# A minibinder for the Akkermansia ABC transporter C-terminal domain-containing protein

Target: MERDQALASSAASAVSGAADPGAGADRKARRRMEAEIRQKKARLLRPLQEKLEQLEAEIARLETEKTEIASQLERPEVAADTEAVMELTTRFQQADRQLETCFTQWADLSEKIEETEARIEEEAERNVSGN

Starting binder: MNDRQLERALRIARIILDADRIEREAAERIAAQGPPAVRLWLRILRESAERAARRIEAIIRLIERVARRSR

Structure prediction before any mutation:
């Protein structure tokens, strides 16, 4: 009866507001479902977030390397040394190319994390509604 | 979760902006010194600043998309 009465919108409203015998079981099932969703998010998102953190650390490292090279080129004795300038310029451009790659990966992964979260939330809504 | 994505994007933007500021200040000091290598370096630093600006624009677009989804 109560299970047969569980029309998606009406039963959800009645369950949330009703003091019937099934209200306690329905709240318990909802809490368990919410816990399962959190576990799925943690399992699927954790490796992506760990990679994102690695990319962020590499971006910071490369930015620091670039500022250090720029600081060396401020020194007049370095700026007057053509071979030193060429070598430092090459290192700066290499770091900037690596930075471009890291940032592109960071941006792509940031979008993938958002898409993965949205997909998990959509699946959870379908499961609560009974499809 | 949207808050975490926004915090990450803001942190990366600050890293980029801080480094860009340091590099621009170095370019000003290099320009004041005047040797022939200065011209090559000023071009390279300008190109780096242009790339940093494009990265900030991409971060702003990401932040706007995330905020729109959070309504």

All structures and binding outcomes here are computed predictions, not measurements.

## A19F+R69E

Introduced into the starting binder, A19F+R69E is a large setback for predicted binding. Originally, Ala19 in binder helix 1 rests against target Glu63, and Arg69 in helix 2 forms a salt bridge with target Glu114. The mutant cannot be placed reliably on the target. Crowding by phenylalanine or repulsion between glutamates could be responsible.

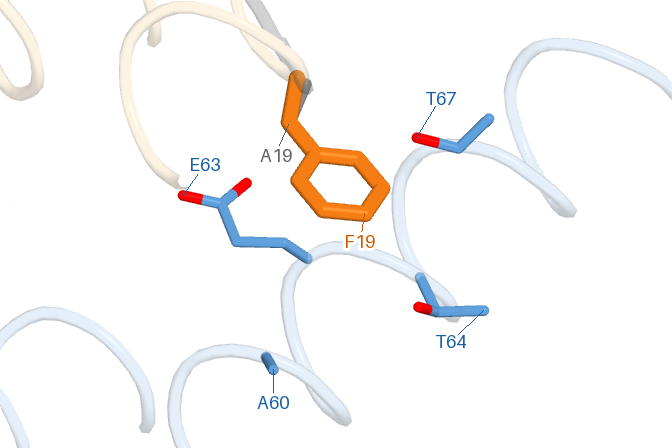
A19F near target Ala60, Glu63, Thr64 and Thr67, with the old side chain gray, the new one orange and target residues blue. Only one of the repeated predictions is pictured each time, with dashes for its possible hydrogen bonds; the text goes by what most predictions agree on, which may be fewer bonds.

## R55Y+R65N

What R55Y+R65N produces is much weaker predicted binding. In helix 2, binder Arg55 pairs with target Asp96 and Glu100. Tyrosine keeps contact with target Phe103 and hydrogen-bonds to the Glu100 backbone, but loses both salt bridges. That loss is the likelier cause, since binder position 65 only grazes the target before and after.

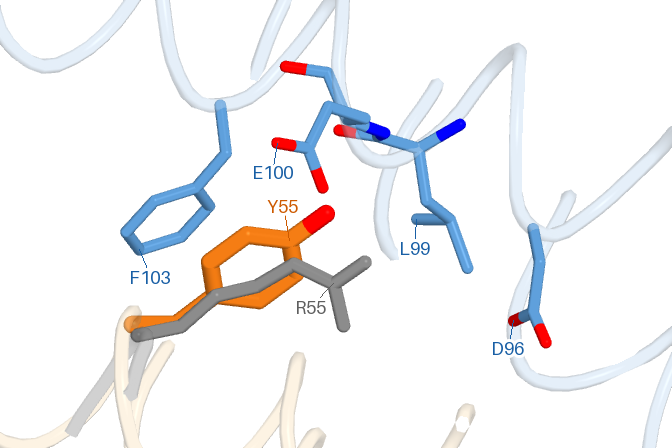
R55Y with target Asp96, Leu99, Glu100 and Phe103.

## E23D+Q33A+R55F

Once E23D+Q33A+R55F is introduced, the modelled interaction weakens sharply, leaving no dependable bound structure. In helix 1, the replacements shorten binder Glu23, which pairs with target Lys66, and remove the Gln33 side chain that hydrogen-bonds to target Glu74's backbone. Binder position 55 again loses its charge. Any of these could contribute.

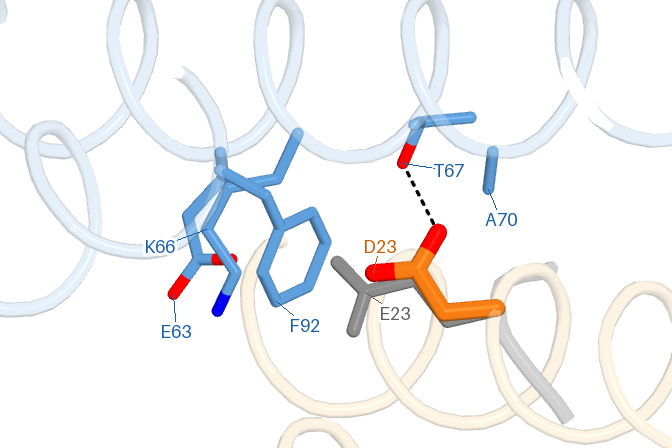
E23D with target Glu63, Lys66, Thr67 and Phe92.

## R8L+I22M+R51Q

R8L+I22M+R51Q is a major predicted setback, and the mutant's placement is uncertain. In the incumbent, helix 1 sets Arg8 against target Glu53 and Glu56, and Ile22 against target Thr67, while Arg51 in helix 2 pairs with target Asp96. Removing salt bridges from both helices plausibly costs too much on this acidic surface.

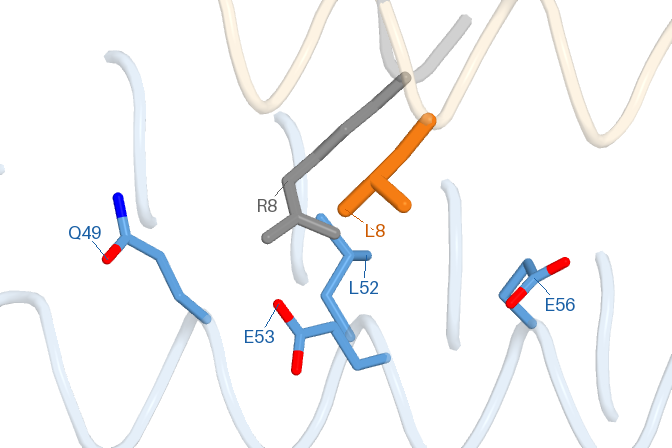
R8L with target Leu52, Glu53 and Glu56.

## E23W+W41E

E23W+W41E produces far weaker computed binding, with no trustworthy complex. Binder Trp41, in helix 2, had covered target Ile69, Leu73 and Phe92, a hydrophobic patch that should suit glutamate poorly. Tryptophan at binder position 23 also adds bulk and cannot form the salt bridge to target Lys66.

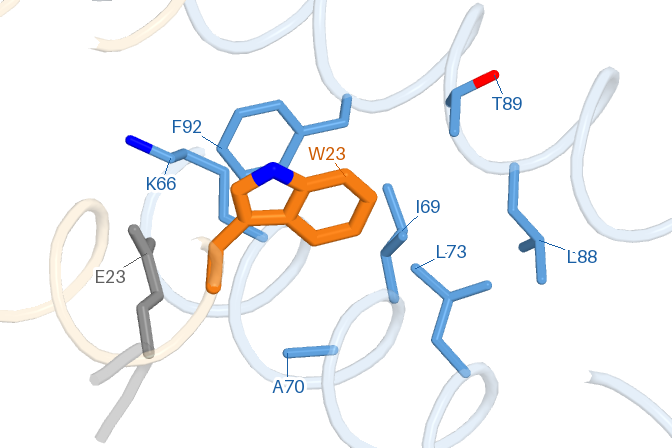
E23W with target Lys66, Ile69, Leu73 and Phe92.

## A26P

Once A26P is introduced, the predicted interaction persists essentially unaltered. Proline in helix 1 keeps alanine's contact with target Glu74 but loses target Ala70, which binder Glu23 picks up. That exchange may explain the tolerance, although proline usually strains a helix. The starting binder remains the incumbent.

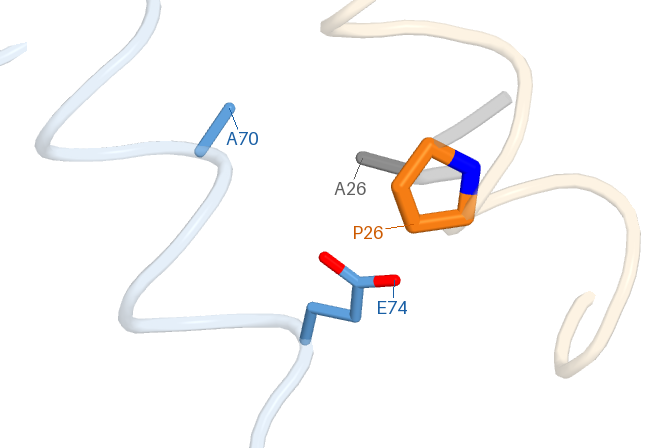
A26P beside target Ala70 and Glu74.

## I16T

Introduced into helix 1, I16T is a predicted improvement and becomes the incumbent. Binder Ile16 lay against target Phe103, whereas the smaller, polar threonine only brushes target Glu63. Elsewhere, binder Ile12 gains target Ile59, binder Arg51 gains target Glu100, and binder Arg55 trades a salt bridge with target Asp96 for one with Glu63. The benefit may come from this resettling of neighbors.

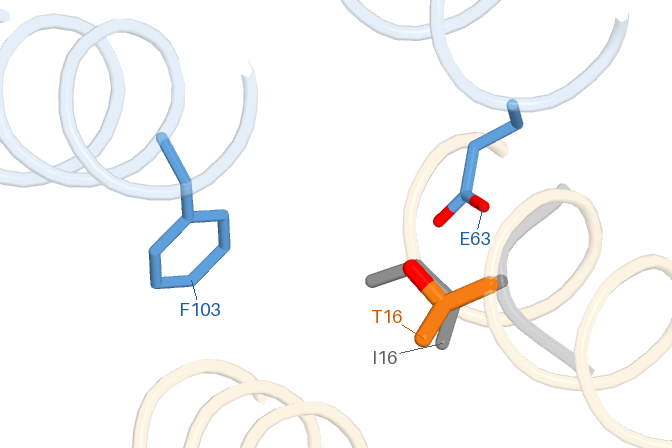
I16T with target Glu63 and Phe103.

## I30W

What I30W produces is weaker predicted binding. Late in helix 1, tryptophan retains isoleucine's contacts with target Leu73 and Glu74 and adds Ala79. However, binder Glu23 loses its packing against target Lys66 and Thr67, and binder Ala26 leaves target Ala70. The large ring may prop the helix away.

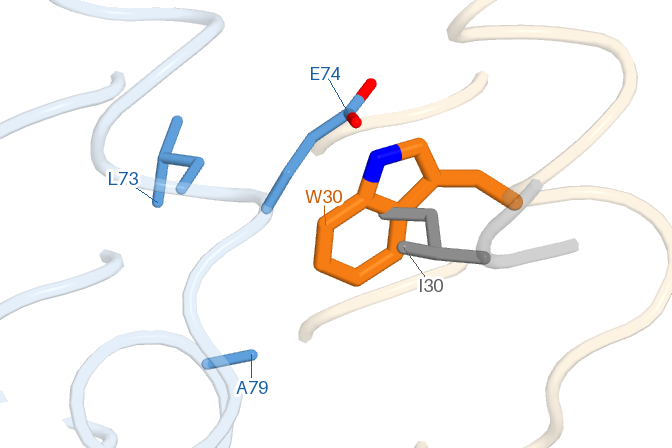
I30W near target Leu73, Glu74 and Ala79, with the old binder overlaid on the new pose.

## A9Q+A19E+E23D

With A9Q+A19E+E23D in helix 1, the modelled interaction weakens greatly, and no reliable arrangement emerges. Binder Ala9 had only skimmed target Trp106, while binder positions 19 and 23 both lie near target Glu63. Adding another acid there probably causes repulsion, though the replacements are not tested separately.

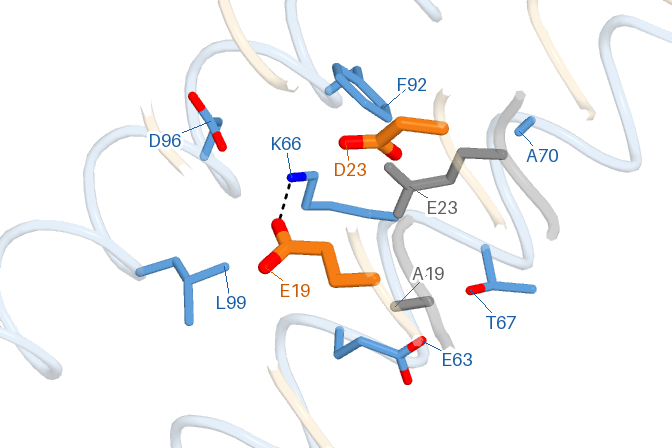
E23D and A19E with target Glu63, Lys66, Thr67 and Phe92.

## I15L+A26M+V66K

Introduced into the incumbent, I15L+A26M+V66K is a setback for predicted binding. Binder Met26 adds target Ser71, and binder Lys66, late in helix 2, meets target Glu114 more fully than valine did. But binder Leu15 keeps only target Ala60, losing Glu63, and binder Glu23 again loses packing against target Lys66 and Thr67. These helix 1 losses may outweigh the gains.

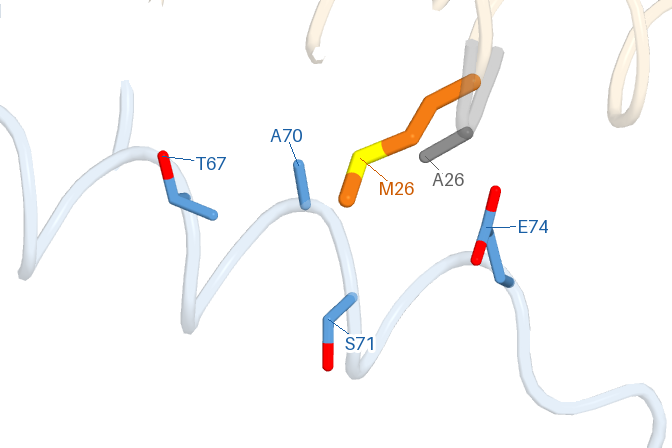
A26M with target Thr67, Ala70, Ser71 and Glu74.

## V38T+A49S+V66T

V38T+A49S+V66T produces tighter predicted binding, and all three helix 2 replacements are carried forward. Binder Thr66 lies against target Glu114 and hydrogen-bonds to it, which valine's side chain cannot do, although binder Arg69 loses its packing there. Binder Thr38 now grazes target Ala79, and position 49 still makes no lasting contact. The hydrogen bond is a plausible explanation, but no mutant isolates it.

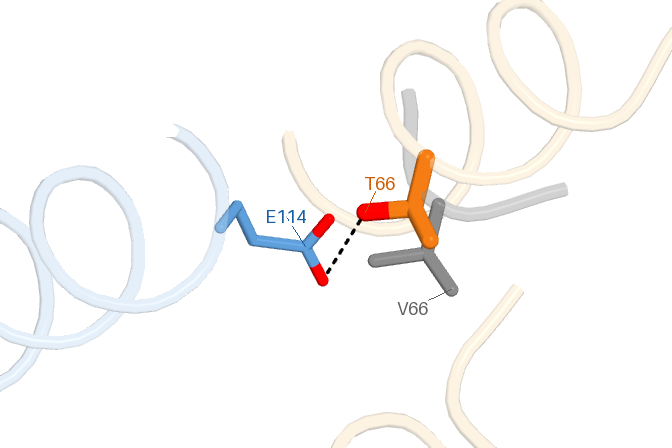
V66T beside target Glu114.

## A19H+W41L+S48W

Once A19H+W41L+S48W is introduced, the computed interaction weakens severely. Binder His19 gains hydrogen bonds to target Thr67 and the Glu63 backbone, but binder Leu41 gives up target Ala70 and Phe92 while gaining Val85. Midway along helix 2, Trp48 loses serine's hydrogen bonds to target Lys66 and Asp96, and binder Arg55 loses its salt bridges. The central polar network appears disrupted.

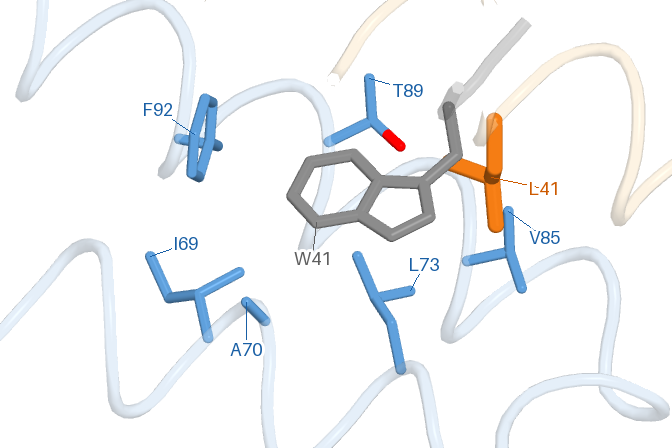
W41L with target Ala70, Leu73, Val85, Thr89 and Phe92.

## A19L+R51E

A19L+R51E is a large setback for expected binding, and the mutant finds no convincing position. Glutamate at binder position 51 would face target Asp96 and Glu100, turning attraction into repulsion. Leucine may also be too large for the space binder Ala19 occupies against target Glu63.

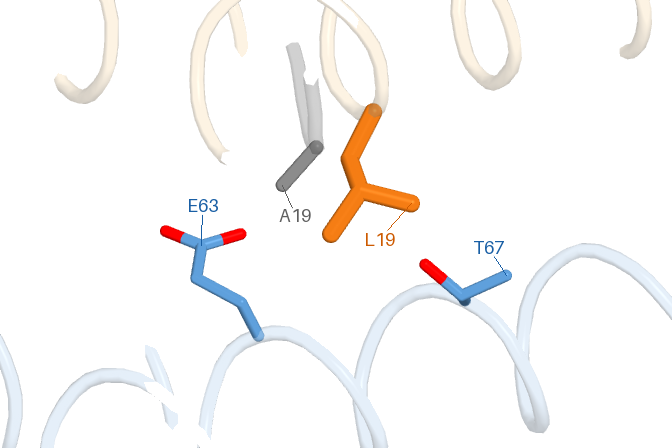
A19L beside target Glu63 and Thr67.

## S48M

What S48M produces is weaker modelled binding. Methionine still touches target Phe92 but cannot reproduce serine's hydrogen bonds to target Lys66 and Asp96. Nearby, binder Trp41 gains a hydrogen bond to target Thr89 and loses Ala70. This single replacement suggests that a small hydroxyl serves position 48 better than hydrophobic bulk.

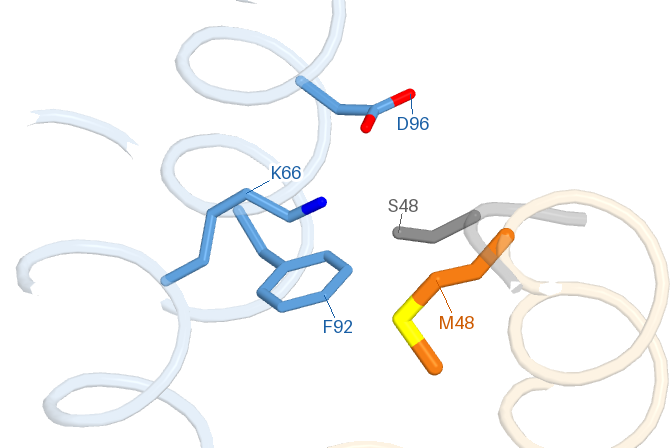
S48M with target Lys66, Phe92 and Asp96.

## N2L+E23N+R29K

Once N2L+E23N+R29K enters helix 1, the predicted interaction weakens. Binder Lys29 preserves arginine's salt bridge to target Glu74. Binder Leu2, however, loses asparagine's hydrogen bond to target Glu117, and the shorter, neutral Asn23 forfeits the salt bridge to target Lys66, keeping only faint contacts. Either loss could matter.

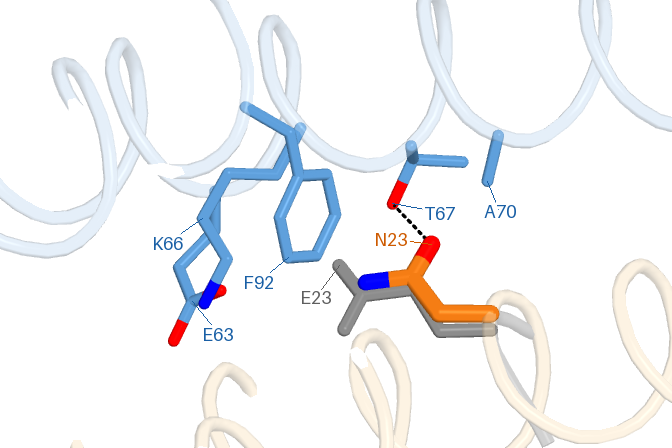
E23N with target Lys66, Thr67, Ala70 and Phe92.

## P35L+W41F

Introduced together, P35L+W41F improves predicted binding and becomes the incumbent. Leu35, in the binder's loop, keeps proline's contact with target Ala79, and binder Phe41 keeps tryptophan's with target Ala70, Leu73, Thr89 and Phe92. Binder Thr38 gains target Val85, while binder Leu40 takes over from Ile44 against target Thr89. The smaller ring or the altered loop may let helix 2 settle better.

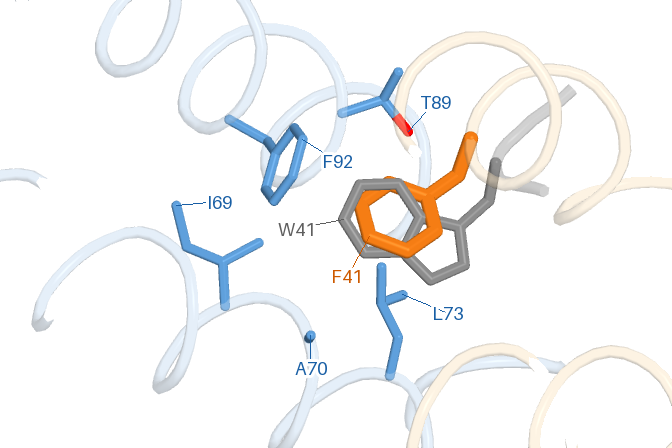
W41F with target Ala70, Leu73, Thr89 and Phe92.

## A37M

A37M produces essentially unaltered predicted binding and is not kept. At the start of helix 2, alanine touches only target Val85, while methionine also reaches target Ala79, Ala80 and Thr82. Binder Gln33 and Arg69 gain polar contacts too. The contacts do not explain why no benefit follows.

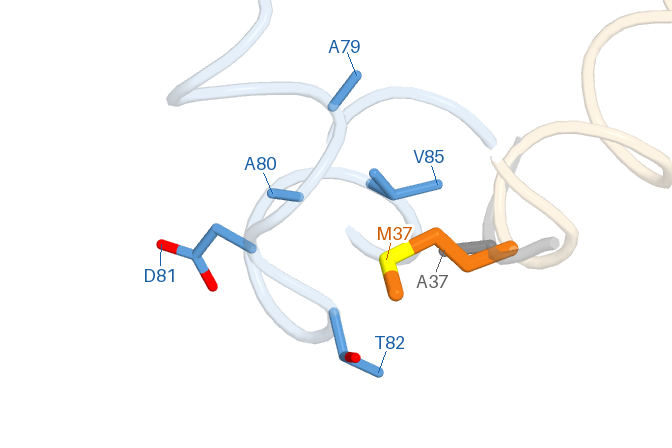
A37M with target Ala79, Ala80, Thr82 and Val85.

## I16T+P35L+V38T+W41F+A49S+V66T

The best design carries these six replacements and is predicted to bind far better than the starting binder, with a confidently modelled interface.

Final binder: MNDRQLERALRIARITLDADRIEREAAERIAAQGLPATRLFLRILRESSERAARRIEAIIRLIERTARRSR

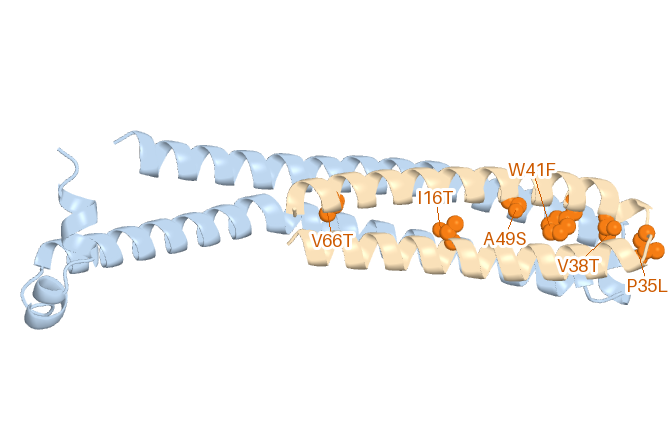
The final complex, with the target pale blue, the binder pale orange and side chains that differ from the start as orange spheres.

## What this target wants

The predictions favor two helices that cover the target's hydrophobic residues and meet its acids with positive charge. Binder Phe41, Ile44 and Leu45 gather around target Phe92, while binder Ile12, Ala58, Ile59 and Leu62 cover target Phe103 and Trp106. Binder Arg8 pairs with target Glu53 and Glu56, Arg29 with target Glu74, Arg51 with target Asp96, Arg55 with target Glu63 and Glu100, and Arg69 with target Glu114.

They also favor binder Glu23 and Ser48 as partners for target Lys66, threonine at binder position 16, and, less certainly, threonine at 66 and an aromatic ring at 41.

Changes to avoid are bulk at binder positions 30 and 48 and, on the evidence of combined replacements only, enlarging Ala19, replacing Glu23, or removing the charge of the salt-bridging arginines. Extra contacts alone do not ensure better predicted binding, particularly when they come at the expense of those around target Lys66.